Researcher: The target is the ribonuclease P protein component from Enterobacterales: MSQFGLSRELRLLTTRHFKFVFEYPKRVSTRYITILSRFNKRNHPRIGLTVSKKNIKYAHERNRVKRLIRDSFRKNQYQLAEMDFIVIAKIGVSKVDNNELTGILERLWHHHYRLHQKY

The starting binder is a nanobody: EVQLVESGGGLVQPGGSLRLSCVGSGRFADSLSGGWYRQAPGQEPEFLARIRGSGRTYYADSVKGRFTISRDLAKSTVYLQMDYLKPEDTAVYYCNAVIYEEEKIAWGQGTQVTVSS

How does it sit?

Modeller: All structures and outcomes here are computed predictions, not measurements. Numbering is sequential along each chain, not an antibody scheme. The binder's S33, R52 and Y100 converge on target loop residue E82, while its Y37, R50 and R52 hydrogen-bond to the target backbone across Q77–L80. CDR3 covers target F39 and A81, and the framework rests against target Y78, Q79 and Y113–L115.

Researcher: Does the G53R variant lose affinity?

Modeller: No, it is predicted to gain affinity, and is carried forward. In CDR2, glycine grazes target N43 and E82; arginine also brushes N40, K41 and R42. Its charge may complement E82, though such faint contacts leave the reason uncertain.

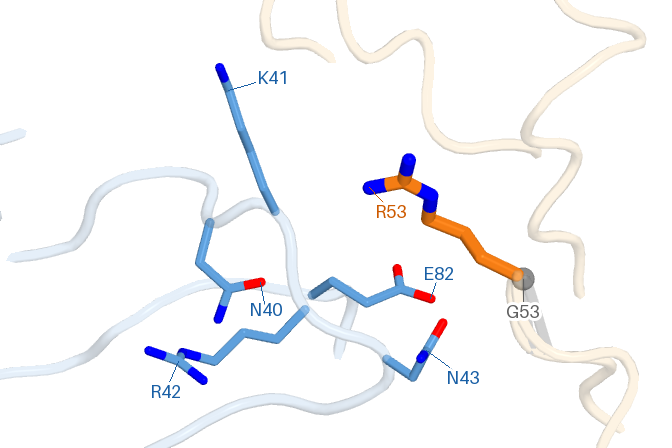
G53R, with the old residue gray, the new one orange, and target N40–N43 and E82 blue. Dashes in these pictures mark polar contacts in a single prediction; only those that persist from model to model count as bonds in the text.

Researcher: Does binding survive S33G intact?

Modeller: No, predicted binding weakens. This CDR1 serine hydrogen-bonds to target E82, and glycine has no hydroxyl to offer. Binder W107 also loses contact with target Y113 and R114.

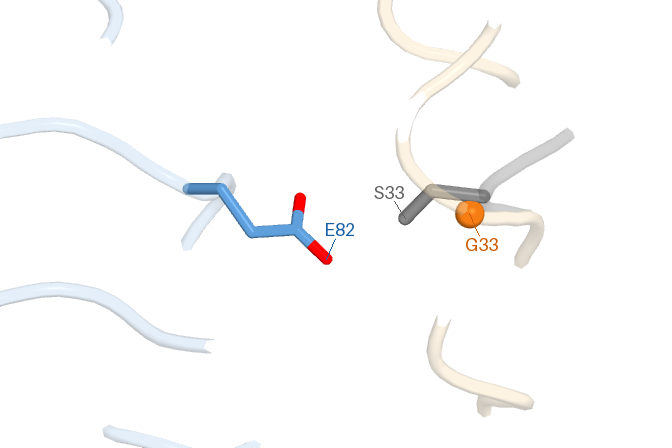
S33G beside target E82.

Researcher: Which binds more strongly, S54D/K104R or the best design so far?

Modeller: The variant is predicted to be stronger, so both swaps stay. In CDR2, D54 still rests on target N43 but loses a backbone hydrogen bond. In CDR3, R104 only skims target F39, as lysine does, and binder V98 leaves target A81. These contacts do not explain the gain.

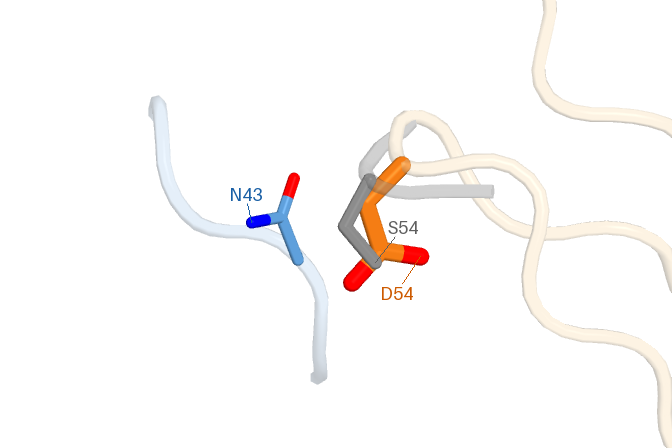
S54D beside target N43.

Researcher: How would you characterise R50N?

Modeller: Unfavourable: modelled binding suffers. This CDR2 arginine hydrogen-bonds to the backbone of target Y78 and Q79; asparagine keeps only Y78, probably for lack of reach. Binder R52 also loses its salt bridge to target E82.

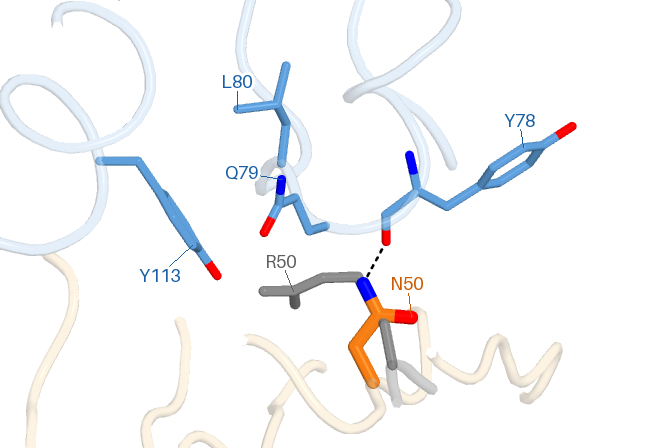
R50N with target Y78, Q79, L80 and Y113.

Researcher: Would you expect R52I to destabilise the complex?

Modeller: Yes, the predicted destabilisation is large. In CDR2, arginine bonds to the backbone of target Q77 and L80 and pairs with E82. Nonpolar isoleucine can do neither. Binder R50 switches to target E82, giving up its own backbone bonds.

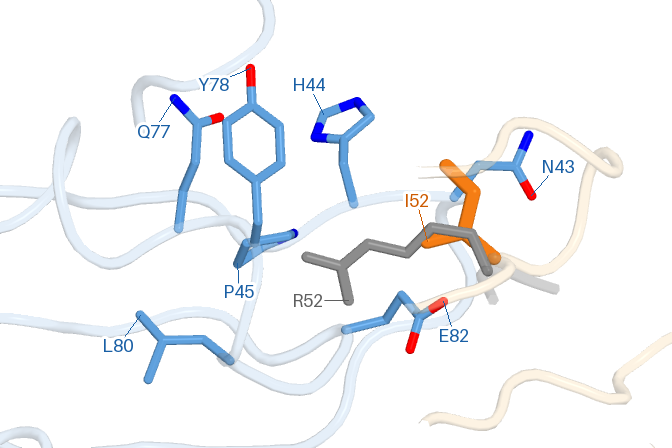
R52I with target N43, Q77, L80 and E82.

Researcher: Hypothetically, would S33Y make binding worse or better?

Modeller: Far worse, in the prediction. The hydrogen bond to target E82 disappears, as does binder R53's contact with it. Tyrosine finds no steady partner, suggesting its hydroxyl sits too far out to replace serine's.

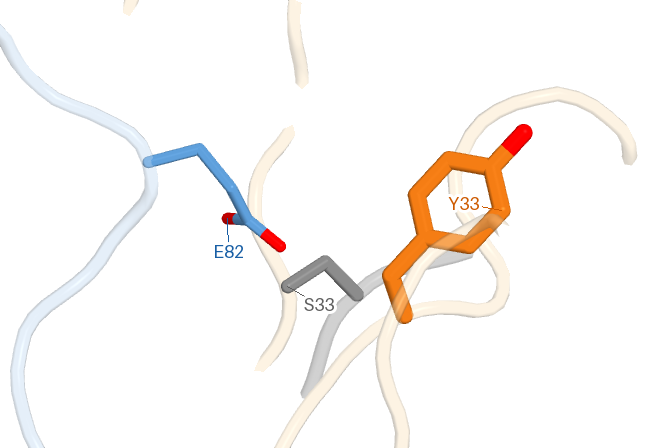
S33Y beside target E82.

Researcher: Does R53E cost affinity?

Modeller: Yes, predicted affinity falls. Arginine lies against target K41 and E82, with a backbone hydrogen bond to E82; glutamate instead makes a backbone bond to target N43. Repulsion from E82 may shift the loop, and binder R50 loses its bond to target Q79.

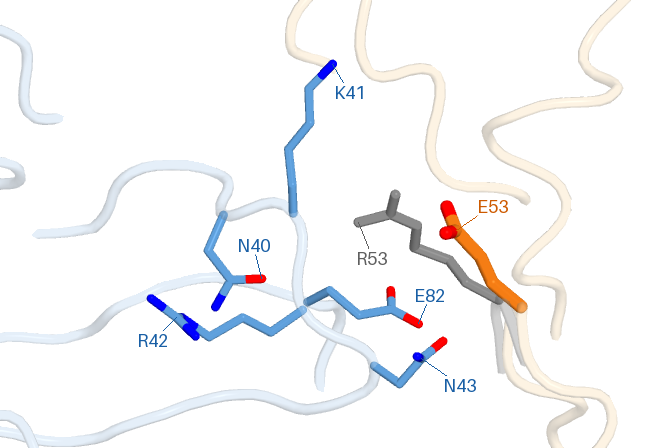
R53E with target N40–N43 and E82.

Researcher: Does binding survive L32R/G34N intact?

Modeller: Yes, and it is predicted to improve, making this the best design so far. Neither original CDR1 residue touches the target steadily. R32 now hydrogen-bonds to the backbone of target K41 and R42 and leans on K41 and E82, while binder R53 leaves E82. N34 makes no lasting contact, but could shape the loop, so the credit cannot be divided.

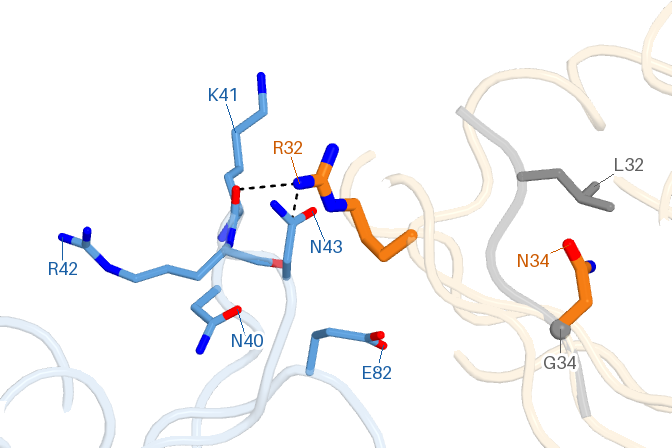
L32R/G34N with target N40–N43 and E82, the old binder laid onto the new pose.

Researcher: How does R104D rank against the best design so far?

Modeller: The best design so far is predicted to bind far more strongly. Both residues merely graze target F39 and H116, while binder R32 trades its backbone bond from target K41 to N40. Charge reversal may matter, but the contacts do not explain so large a drop.

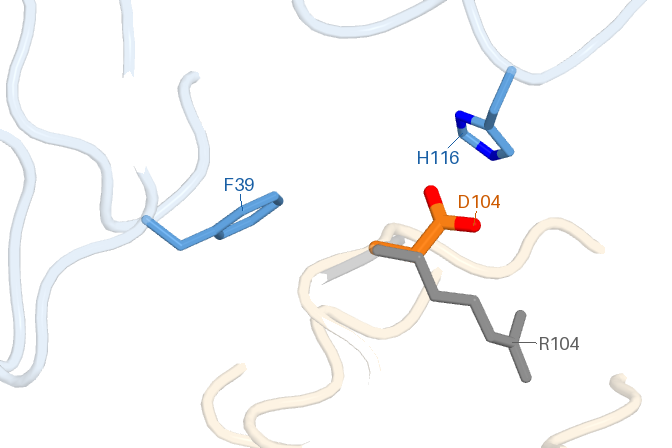
R104D with target F39 and H116.

Researcher: What is the effect of R52K/I105F?

Modeller: Very unfavourable: computed binding suffers greatly. Beforehand, binder R52 bonds to the backbone of target N43 and Q77 and pairs with E82, while I105 in CDR3 nestles against target F39, A81 and H116. Lysine keeps the charge with less hydrogen-bonding capacity, but the variant cannot be placed reliably, so its contacts are unknown.

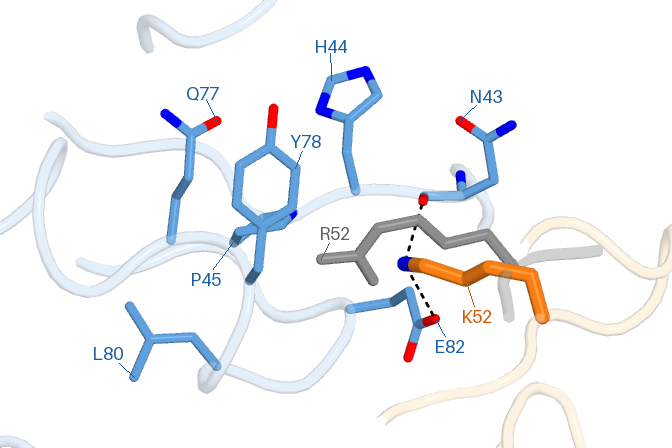
R52K with target N43, H44, Q77 and E82.

Researcher: Would R32Y/D54S destabilise the complex?

Modeller: Yes, it is expected to be less stable. Y32 still lies against target K41 and E82 but lacks arginine's backbone bonds. S54 gains a hydrogen bond to target N43. The lost bonds may outweigh that gain, though neither swap is isolated.

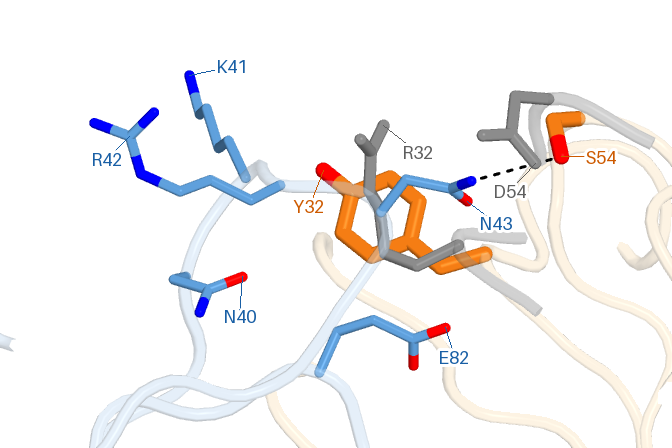
R32Y/D54S with target N40–N43 and E82.

Researcher: Would R32Q/R50L make binding worse or better?

Modeller: Worse, as modelled. Q32 still bonds to target backbone, at N40 and R42, but brings no positive charge to E82. L50 cannot make arginine's bonds to target Y78 and Q79 and hardly reaches Y78. Either change could contribute.

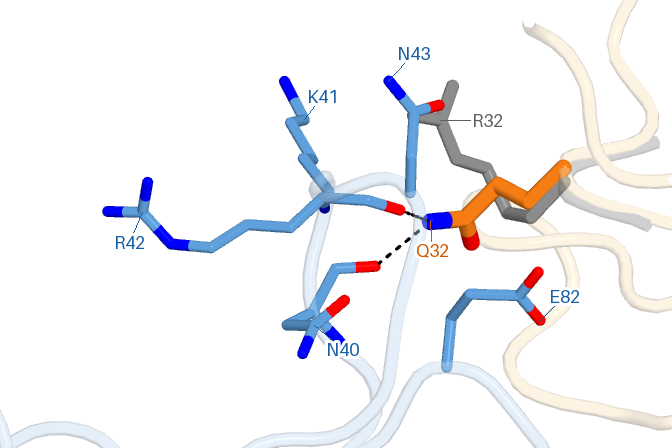
R32Q with target N40–N43 and E82.

Researcher: Does the I105Y variant lose affinity?

Modeller: Yes, a loss is predicted. Tyrosine keeps target A81 and H116, adds a hydrogen bond to A81's backbone and reaches Y113, but gives up F39. The ring probably fits this patch less well than compact isoleucine, despite the added bond.

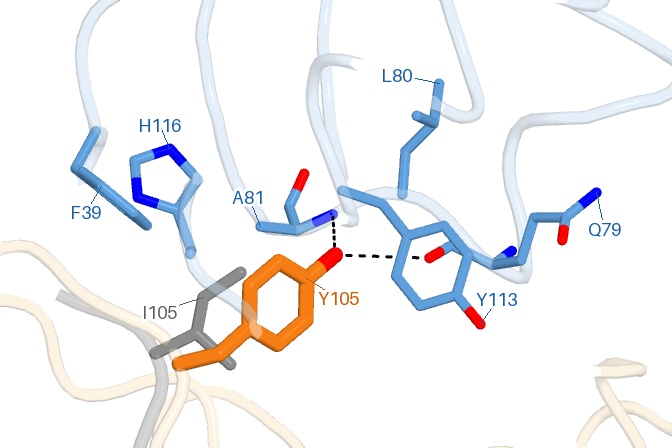
I105Y with target F39, A81, Y113 and H116.

Researcher: Does binding survive S33T/D54G intact?

Modeller: No, predicted binding weakens sharply. Binder S33 bonds to target E82 and binder D54 rests on target N43, but the variant has no dependable placement to compare. Threonine's extra methyl might crowd the site, or glycine might loosen CDR2.

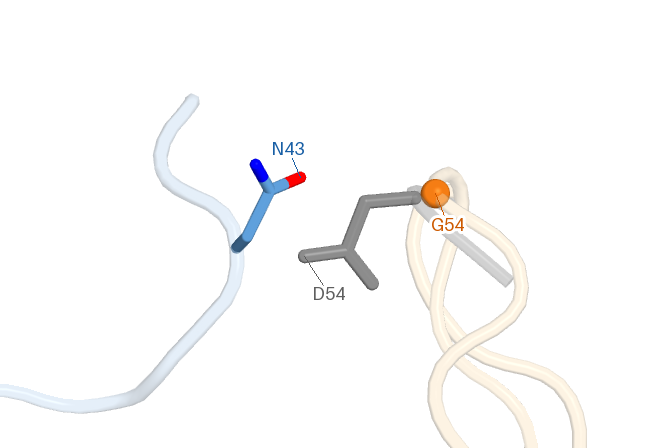
D54G beside target N43, the variant laid onto the earlier design's pose.

Researcher: Which is stronger, I105F or the best design so far?

Modeller: The best design so far has the stronger predicted binding. Phenylalanine keeps target F39 and A81 but exchanges H116 for Y113. As with tyrosine, shape seems to matter more than extra hydrophobic bulk.

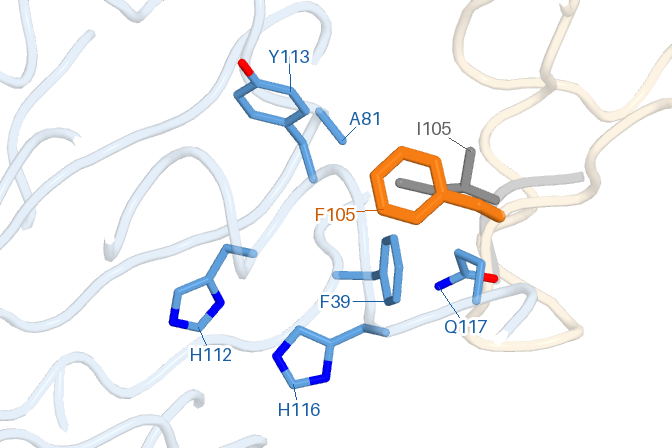
I105F with target F39, A81, Y113 and H116.

Researcher: How would you characterise Y100D/I105N?

Modeller: Strongly unfavourable for predicted binding. In CDR3, Y100 covers target F39, N40 and K41, and I105 also meets F39. The variant's position is uncertain, but small polar side chains would plausibly cover that aromatic residue poorly.

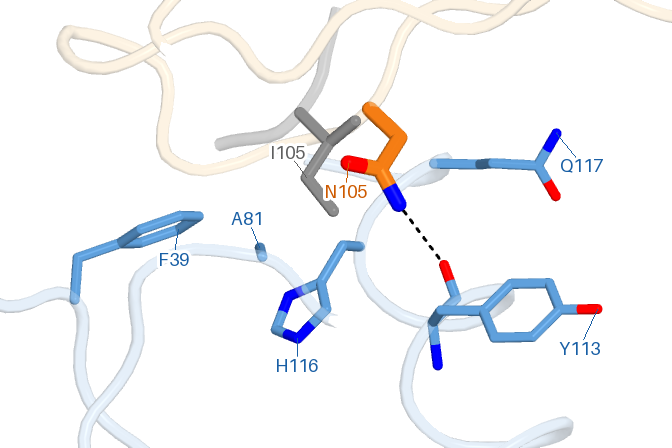
I105N with target F39, A81, Y113 and H116.

Researcher: Would you expect S33Y/R52P to destabilise the complex?

Modeller: Yes, severely, according to the prediction. Both original side chains engage target E82, and no trustworthy arrangement emerges without them. S33Y is already very damaging alone; proline removes a charge and may also distort CDR2.

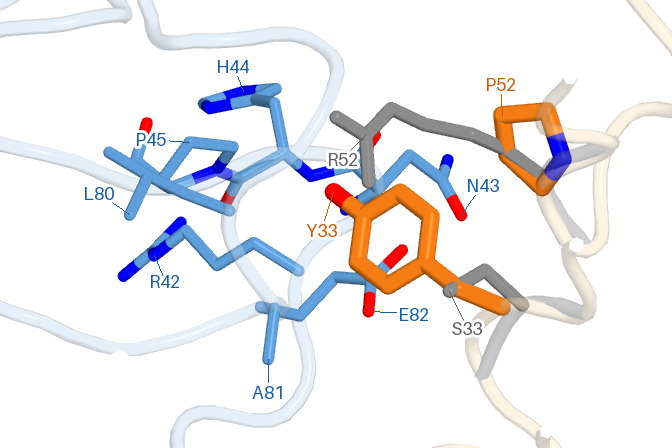
S33Y/R52P with target N43, H44 and E82, the variant laid onto the earlier design's pose.

Researcher: Hypothetically, would Y100K/E103R make binding worse or better?

Modeller: Far worse, as computed. Binder Y100 lies over target F39–K41, while its CDR3 neighbour E103 just brushes target K26, F39 and H116. New positive charges might be repelled by target K26 and K41, though the variant's pose is too uncertain to tell.

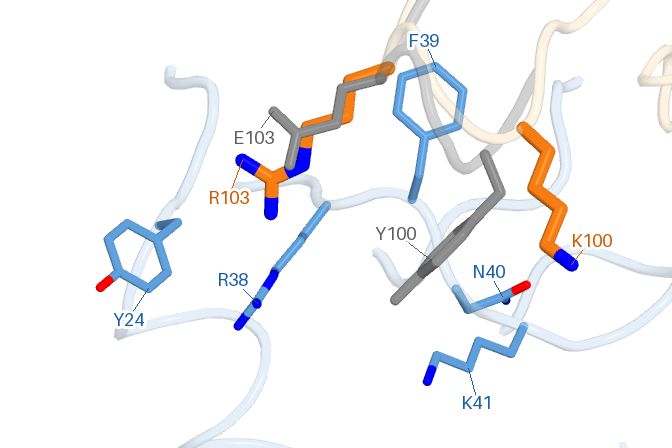
Y100K/E103R with target Y24 and R38–K41.

Researcher: Which design is best overall?

Modeller: The one carrying L32R/G34N/G53R/S54D/K104R, predicted to bind far better than the start, with a confidently modelled interface: EVQLVESGGGLVQPGGSLRLSCVGSGRFADSRSNGWYRQAPGQEPEFLARIRRDGRTYYADSVKGRFTISRDLAKSTVYLQMDYLKPEDTAVYYCNAVIYEEERIAWGQGTQVTVSS

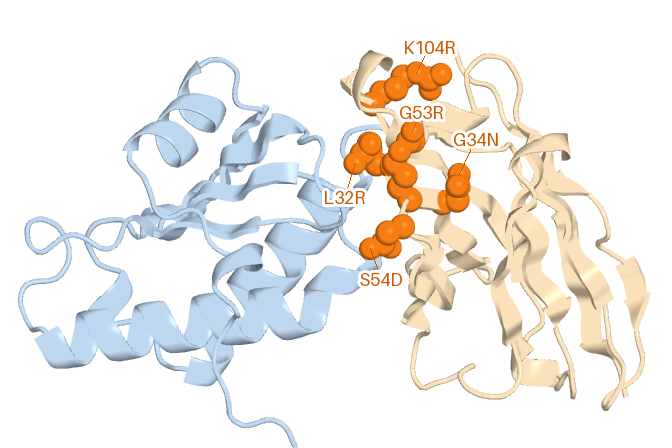
The whole final complex, with the target pale blue, the binder pale orange and side chains that differ from the start as orange spheres.

Researcher: What does this target want from a binder?

Modeller: The predictions favour hydrogen-bond donors and positive charge around target E82 and the nearby exposed backbone. On the binder, that means a small serine at 33 and long arginines at 32, 50 and 52, with arginine also preferred at 53. Over target F39 and A81, they favour binder Y100 and a branched aliphatic I105, while framework Y37, F47 and W107 cover the target's Y78, Q79 and Y113. Binder N34 and D54 arrive in improving pairs, so their own contributions are unknown.

The predictions argue against glycine or bulk at binder position 33, shorter replacements for R50 or R52, aromatic rings at 105, and acidic residues at 53 or 104. Charged residues at 100 also look risky, though they appear only alongside other swaps.